The target is an HPF/RaiA family ribosome-associated protein from Alphaproteobacteria. The site in question covers part of its beta sheet, an adjoining loop and one side of a helix.

Target sequence: MFIQIHADNQIPSDNDRDTRLEEQIRQRLARFEGRITDVEVHVSDINGPRGGNADLRCSMEARINGIPPVAAIDEGNNIDRAVIGAAKKVVRAIDHQLGKLGDRKGH

The starting binder, a 125-residue nanobody: QVQLVETGGGLVQAGGSLRLSCAASGRTFSIVYMAWFRQAPGTEREFVALILYAGAAIYADSVKGRFVISRDNDKNMAYLQMNSLKSEDTAIYYCGAGTAGDVSGFDNPENVDYWGQGTQVTVSS

The predicted pose of the binder on its target:
Amino acid sequence: MFIQIHADNQIPSDNDRDTRLEEQIRQRLARFEGRITDVEVHVSDINGPRGGNADLRCSMEARINGIPPVAAIDEGNNIDRAVIGAAKKVVRAIDHQLGKLGDRKGH
Amino acid sequence: QVQLVETGGGLVQAGGSLRLSCAASGRTFSIVYMAWFRQAPGTEREFVALILYAGAAIYADSVKGRFVISRDNDKNMAYLQMNSLKSEDTAIYYCGAGTAGDVSGFDNPENVDYWGQGTQVTVSS
Repeated sequence: MFIQIHADNQIPSDNDRDTRLEEQIRQRLARFEGRITDVEVHVSDINGPRGGNADLRCSMEARINGIPPVAAIDEGNNIDRAVIGAAKKVVRAIDHQLGKLGDRKGH
Repeated sequence: QVQLVETGGGLVQAGGSLRLSCAASGRTFSIVYMAWFRQAPGTEREFVALILYAGAAIYADSVKGRFVISRDNDKNMAYLQMNSLKSEDTAIYYCGAGTAGDVSGFDNPENVDYWGQGTQVTVSS
């Protein structure tokens, strides 16, 4: 699968970070490797509420062979938490779409 | 909060074209997807098209090849270009937005978080 990470202007580019994030995304999506063609990742800096804990937002979108694309958002106090959280939600969205096709009966 | 306002509806002849616009305002950074649904009298609100933030789109089978959804993230706009219109396309068209962190059930109107007021599209022969 092809993974592309975009950060908004307020987040400095960091090739080592992006490589680490790509590996984490690939690991979590591994059981879908043969079905996922593209993963688009967008990270933005958000101003949390006063006393809030989350200041980063990740939007993750996956194109999958044979089913509609899926997307998820998560937030975290650092890039890794936001990205990993979004990836977990993408996994659940793919499982849900596969369940709707009747490929697998619910657990 | 997110507010959605549709424009561009009207009367058009069969075979013609129409472009709908949806303007989003408020907490628009939370929008995961924008969508169009439609409702004809005596029917349930049905899915037409959806576009994700990065531009991936999903279409109902009845509109594939005739309708094109697009979005402008800088302006918080979604557009529905409707070509080769048929009388069965006559409906109120609603803009929807999803803000949940999960896009599951995109074709179910109960999963849409925000709705516009709708714009009437009437296709005459």

All structures and binding effects here come from computer models, and none is measured. Numbering is sequential along each chain, with no antibody scheme. Swaps are always in the binder, and each mutant is built on and compared with the baseline, the best design so far.

One would expect the Ala54Pro mutant to bind more weakly than the starting design. Proline restricts the backbone, which may not suit this part of CDR2, but neither design docks convincingly, so there are no contacts to check that against.

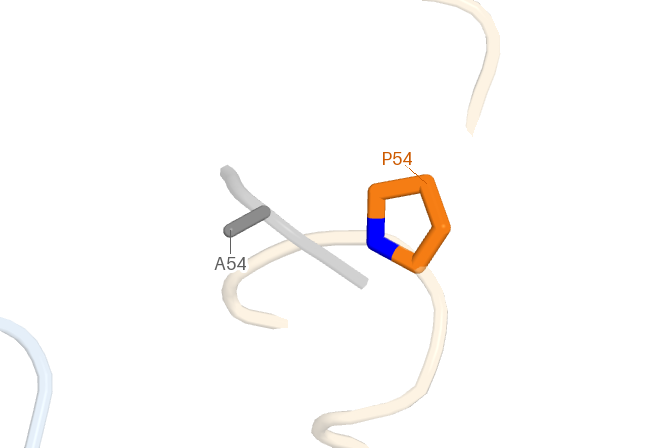
Ala54Pro, with the old binder laid onto the new pose, the old side chain gray and the new one orange; target residues, blue in close-ups, are too distant to appear. Here and below, any dashes link polar atoms that lie close in one sampled model; the text goes by what most predictions agree on, which may be fewer bonds.

For Ser30Pro, Leu52Lys and Ser104Gly together, the predicted verdict is unfavorable. The swaps alter all three CDRs, and the binder still has no reliable placement, so the blame cannot be assigned.

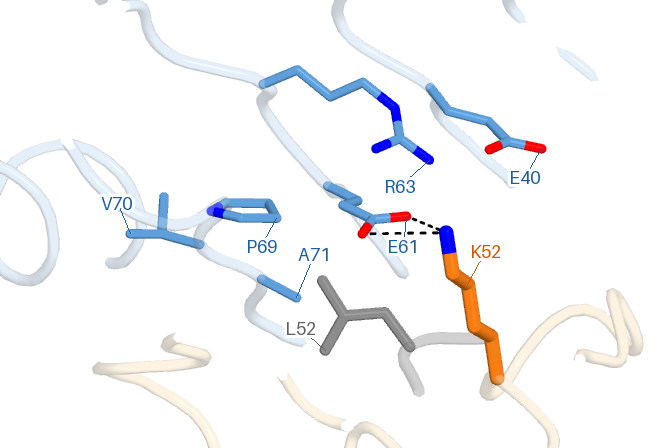
Leu52Lys, with target Glu40, Glu61, Arg63 and Pro69 to Ala71.

If the binder acquires Leu52Asn alone, the modelled complex is less stable. A hydrophobic CDR2 side chain becomes a polar amide, though with the docking still uncertain, the reason for the drop is unclear.

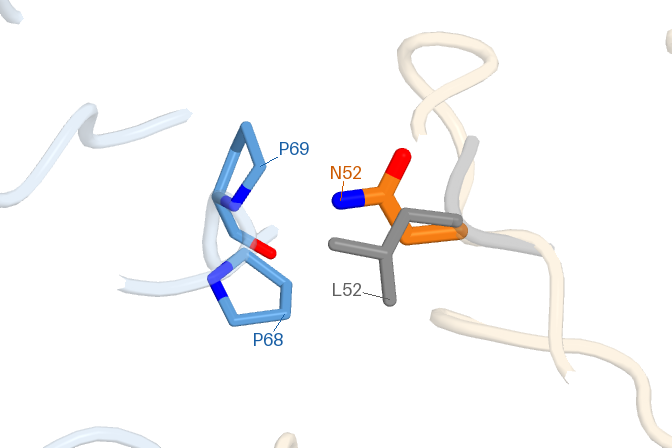
Leu52Asn near target Pro68 and Pro69, with the old binder laid onto the new pose.

Gly101Ser is expected to bind about as tightly as the baseline. Adding a small hydroxyl side chain to CDR3 does not settle the binder into a definite position, and the starting design stays.

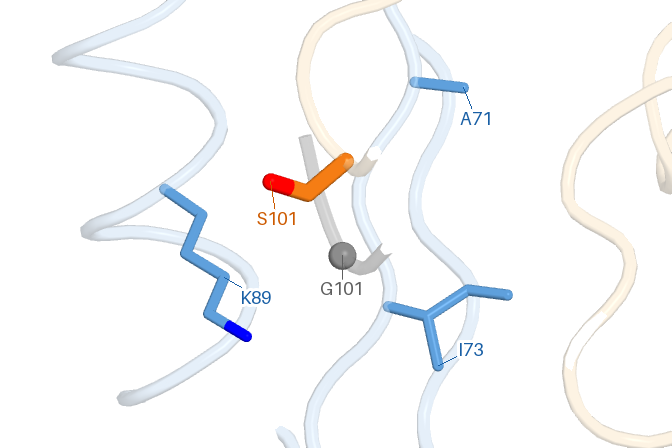
Gly101Ser, with target Ala71, Ile73 and Lys89.

Looking at Ile58Trp, the computed verdict is strongly favorable, and this mutant becomes the baseline. There is now a well-defined complex, with Trp58 of CDR2 lying against the target loop of Gly66, Ile67, Pro68 and Pro69. Aromatic rings stack well on prolines and on the exposed backbone around glycine, so the broad indole plausibly supplies an anchor that isoleucine cannot.

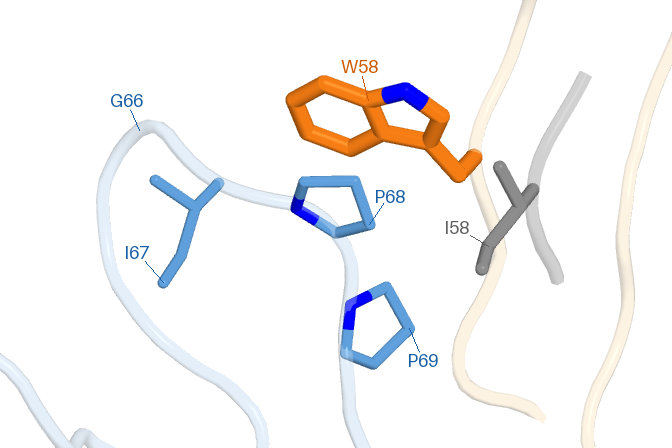
Ile58Trp, with target Gly66, Ile67, Pro68 and Pro69.

With Val32Ile and Gly101Asp added, the complex is predicted to be more stable, and both carry forward. In CDR1, Val32 reaches only target Ile73, whereas the longer Ile32 also covers Ala71 and Ala72. In CDR3, Gly101 just grazes those alanines, while Asp101 makes a backbone-to-backbone hydrogen bond with Ile73 and a salt bridge with target Lys89. Binder Asp102 also settles against Ala72, although Ser104 lets go of target His96 and Lys100. Either swap, or both, could be responsible.

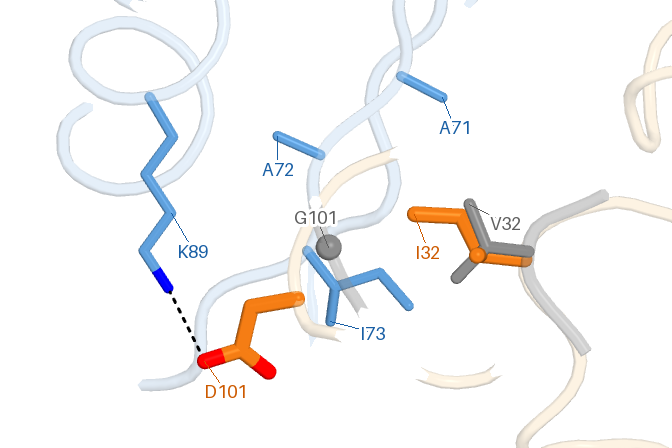
Gly101Asp and Val32Ile, with target Ala71 to Ile73 and Lys89.

One would expect the Leu50Asp and Phe106Met mutant to bind far more weakly. In the baseline, Leu50 rests on target Pro69 and Phe106 on Pro68, while the mutant has no dependable docking. Putting a carboxylate against a nonpolar proline ring is a likely cost, but losing the aromatic ring may hurt too.

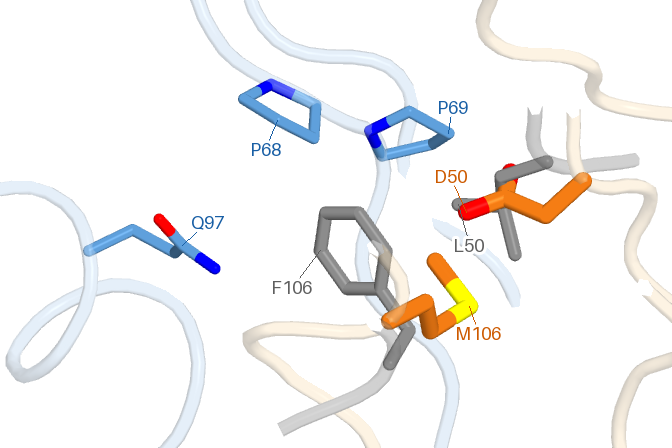
Phe106Met and Leu50Asp, with target Pro68, Pro69 and Gln97.

For Tyr53Trp, Trp58Ile and Asp101Ser, the predicted verdict is strongly unfavorable. Ile58 keeps the target prolines but loses Gly66 and Ile67. Ser101 keeps the backbone bond to target Ile73 and touches Lys89, but has no charge for a salt bridge. Trp53, like the tyrosine, contacts target His42 and makes a backbone hydrogen bond to Glu61. Binder Phe29 also loses its bond to target Arg57. The contacts point toward positions 58 and 101, without separating them.

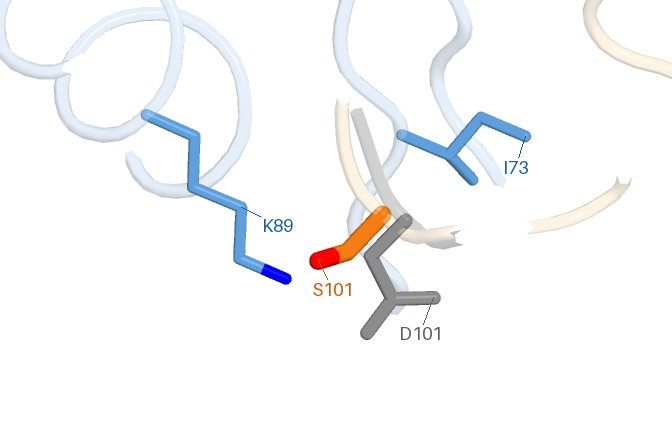
Asp101Ser, with target Ile73 and Lys89.

Given Ile32Leu, Ala56Glu and Phe106Tyr, the modelled complex is far less stable and loses its defined arrangement. Baseline Ala56 fits against target Arg63 and Pro69, so glutamate may be too bulky there, even beside a positive charge. The other swaps change side chains resting on the target's Ala71 to Ile73 stretch and on Pro68, so the cause remains open.

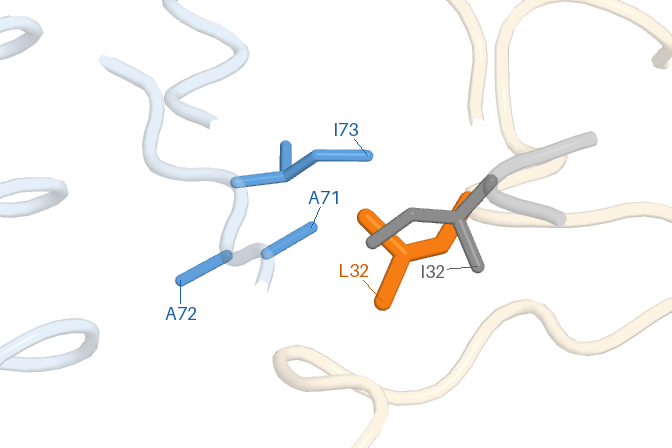
Ile32Leu, with target Ala71, Ala72 and Ile73.

Gly55Ala with Ala56Gly is expected to weaken binding. Position 55 only skims target Glu61 and Arg63 either way. Gly56 gains a backbone hydrogen bond to Glu61 but gives up alanine's packing against Arg63 and Pro69, while binder Leu52 picks up target Ala71. The trade may be poor in this setting, or the loop may need glycine's flexibility at 55.

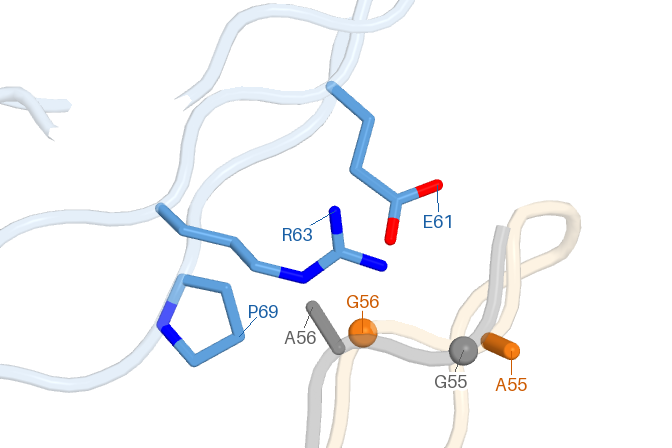
Ala56Gly and Gly55Ala, with target Glu61, Arg63 and Pro69.

Looking at Tyr33Phe alone, the computed verdict is unfavorable. Neither ring holds a lasting target contact, so removing the hydroxyl seems to act indirectly. The mutant loses the backbone bond from Phe29 to target Arg57, along with the packing of Ile32 on target Ala72 and Phe106 on target Pro68. A new contact between Ser104 and target Gln97 apparently does not compensate.

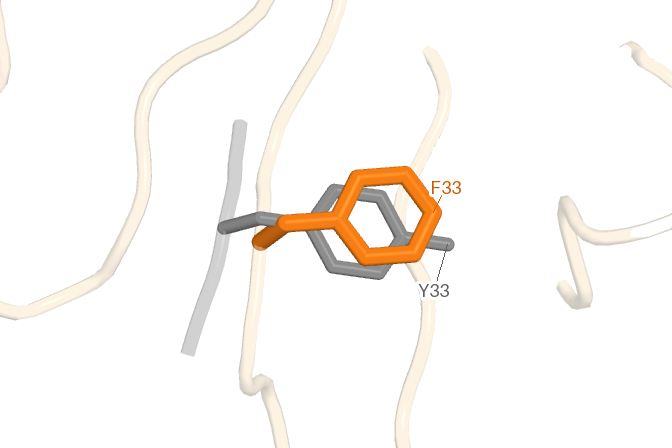
Tyr33Phe, with no target residue near enough to draw.

If the binder takes on Phe29Val and Leu52Asn, the complex is predicted to be far less stable, with no trustworthy placement. In the baseline, the Phe29 backbone bonds to target Arg57, and Leu52 lies against target Glu61 and Pro69. Asparagine at 52 is also unfavorable alone in the starting design, which makes it a suspect without clearing Val29.

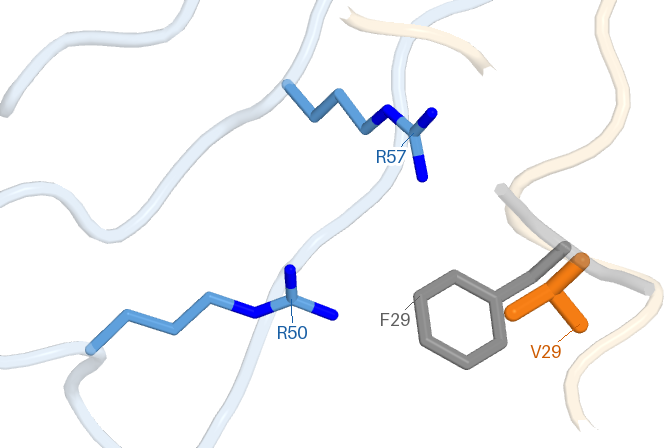
Phe29Val near target Arg50 and Arg57, with the mutant laid onto the earlier design's pose.

One would expect Ile32Val, Ala56Tyr and Trp58Glu together to weaken binding greatly. The docking again becomes uncertain. The mutant shortens the side chain covering target Ala71 to Ile73, puts a large ring where a methyl meets Arg63 and Pro69, and replaces the indole on the target loop with a charge. Any of these could contribute.

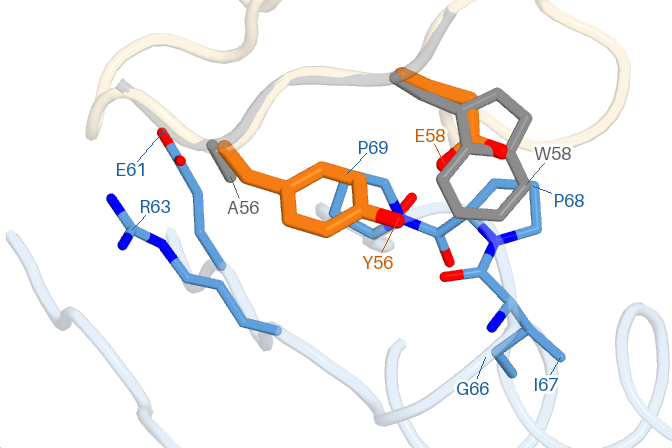
Ala56Tyr and Trp58Glu near target Glu61, Arg63 and Gly66 to Pro69, with the mutant laid onto the earlier design's pose.

For Ile32Leu, Leu52Gly and Tyr53Trp, the predicted verdict is favorable, and all three enter the baseline. The binder shifts on the target. Leu32 still covers Ala71 to Ile73, while Gly52 gives up leucine's packing and hardly reaches Glu61. Where Tyr53 packs only against His42, Trp53 spreads over target Glu40, His42, Ser59, Met60 and Glu61, adding a hydrogen bond to the Met60 backbone. The backbones of binder Gly55 and Ala56 now bond to Glu61, though Phe29 and Asp101 lose their backbone bonds.

Trp53 shows no such spread in the earlier mutant that retains Leu52. Trimming its neighbor may therefore let the ring settle onto the sheet, although no mutant isolates that effect.

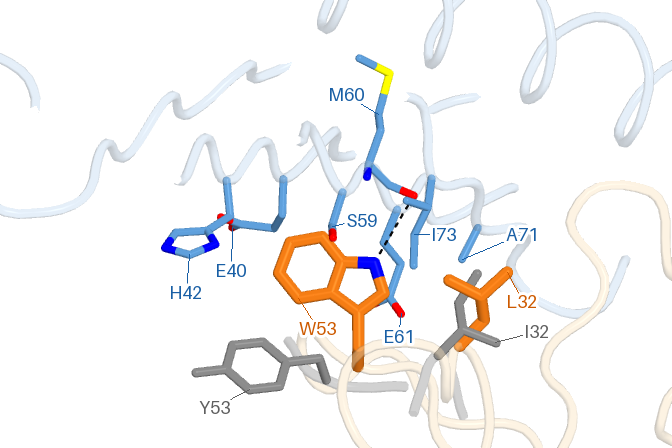
Tyr53Trp and Ile32Leu, with target Glu40, His42, Ser59 to Glu61, Ala71 and Ile73.

With Phe29Tyr and Asp101Val, the modelled complex is about as stable as before, so the baseline stays. Either ring at 29 leans on target Arg57. Val101 loses the salt bridge but still packs against target Lys89, suggesting that the charge pair is dispensable in this arrangement, unless Tyr29 offsets its loss.

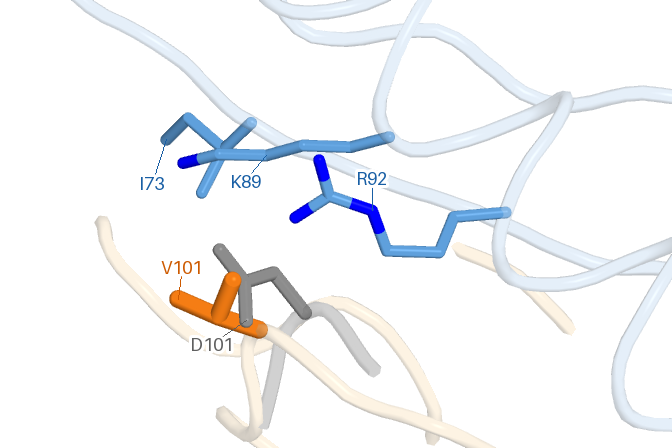
Asp101Val, with target Ile73, Lys89 and Arg92.

The Ser104Asp and Gly105Ala mutant is expected to bind about as tightly as the baseline, and is not kept. Position 104 exchanges contact with target Gln97 for packing and a hydrogen bond with His96, while 105 remains at the fringe. This looks like an even trade along the helix.

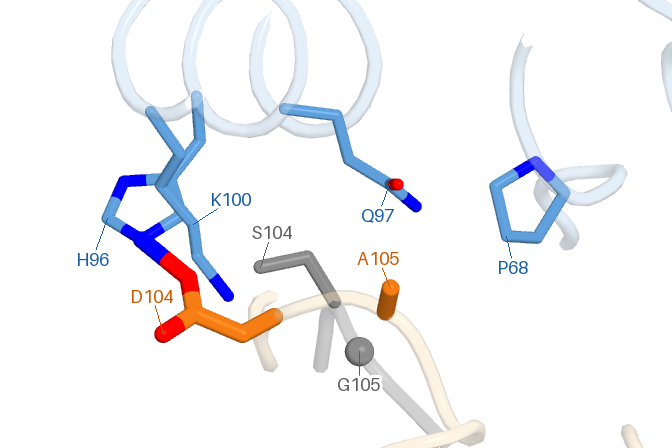
Ser104Asp and Gly105Ala, with target Pro68, His96, Gln97 and Lys100.

Looking at Leu32Val, the computed verdict is strongly unfavorable. Valine still touches target Ala71 and Ile73 but misses Ala72, and binder Asp101 loses its packing against target Lys89. As a lone swap, this shows that position 32 matters here. Both residues are hydrophobic, so reach and shape are the likely difference.

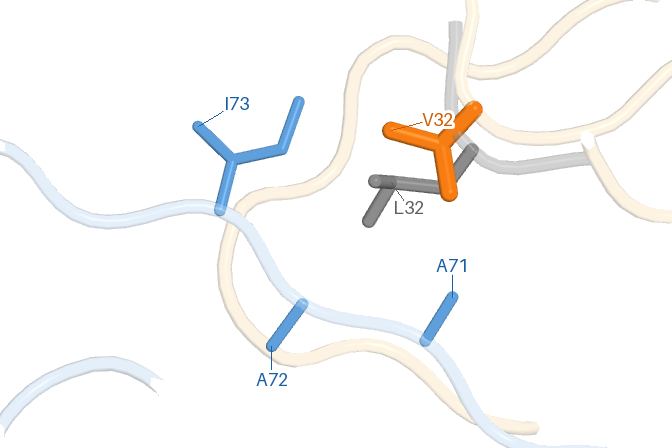
Leu32Val, with target Ala71, Ala72 and Ile73.

If the binder acquires Ser30Arg, Tyr33Phe and Ala56Gly, the complex is predicted to be more stable, and all three are kept. Position 30 only brushes target Ile73 before and after. In this baseline Tyr33 touches target Val70 and Ala71, and Phe33 loses its hydrogen bond to the Ala71 backbone but extends the packing to Pro69. Gly56 sheds alanine's packing while keeping the backbone bond to target Glu61.

Elsewhere, binder Ala54 gains a backbone bond to target Arg63, and Asp101 and Asp102 regain target Ile73 and Ala72, while Gly55 loses its Glu61 bond and Ser104 leaves Gln97. Tyr33Phe and Ala56Gly both appear in earlier unfavorable mutants, so the shifted interface may accommodate them better, but no single swap can claim the gain.

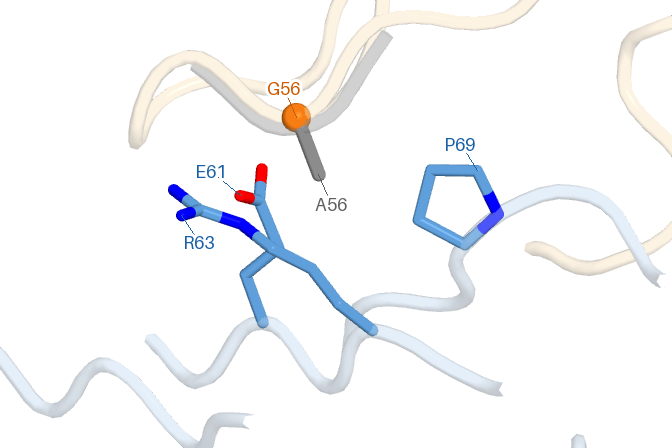
Ala56Gly, with target Glu61, Arg63 and Pro69.

That mutant is the best design overall, with a confidently modelled interface and far better predicted binding than the start. It carries Ser30Arg, Val32Leu, Tyr33Phe, Leu52Gly, Tyr53Trp, Ala56Gly, Ile58Trp and Gly101Asp.

Final sequence: QVQLVETGGGLVQAGGSLRLSCAASGRTFRILFMAWFRQAPGTEREFVALIGWAGGAWYADSVKGRFVISRDNDKNMAYLQMNSLKSEDTAIYYCGAGTADDVSGFDNPENVDYWGQGTQVTVSS

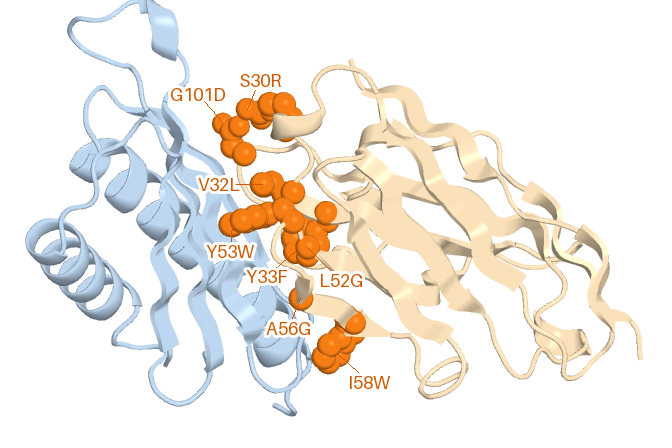
The whole final complex, with the target pale blue, the binder pale orange and side chains that differ from the start as orange spheres.

The predictions favor a binder with tryptophan at 58 against the target loop around Pro68, and an aliphatic side chain longer than valine at 32, such as leucine, across target Ala71 to Ile73. Single swaps support both. Nonpolar Leu50 and Phe33 add cover over target Pro69. On evidence from combined swaps, the models also favor Trp53 on the sheet, flanked by small CDR2 residues that let the backbone bond to target Glu61 and Arg63.

In CDR3, the backbones of Asp101 and Val103 pair with target Ile73 and Ala71, while Asp101 and Asp102 form salt bridges with target Lys89 and Arg92. The charge at 101 appears negotiable, as do modest changes at 29, 104 and 105. The predictions argue against shrinking 32 or 58 and, less certainly, against acidic residues at 50 or 58, asparagine at 52 and bulk at 56. They also suggest that a rejected swap deserves another look once its neighbors or the binder's position have changed.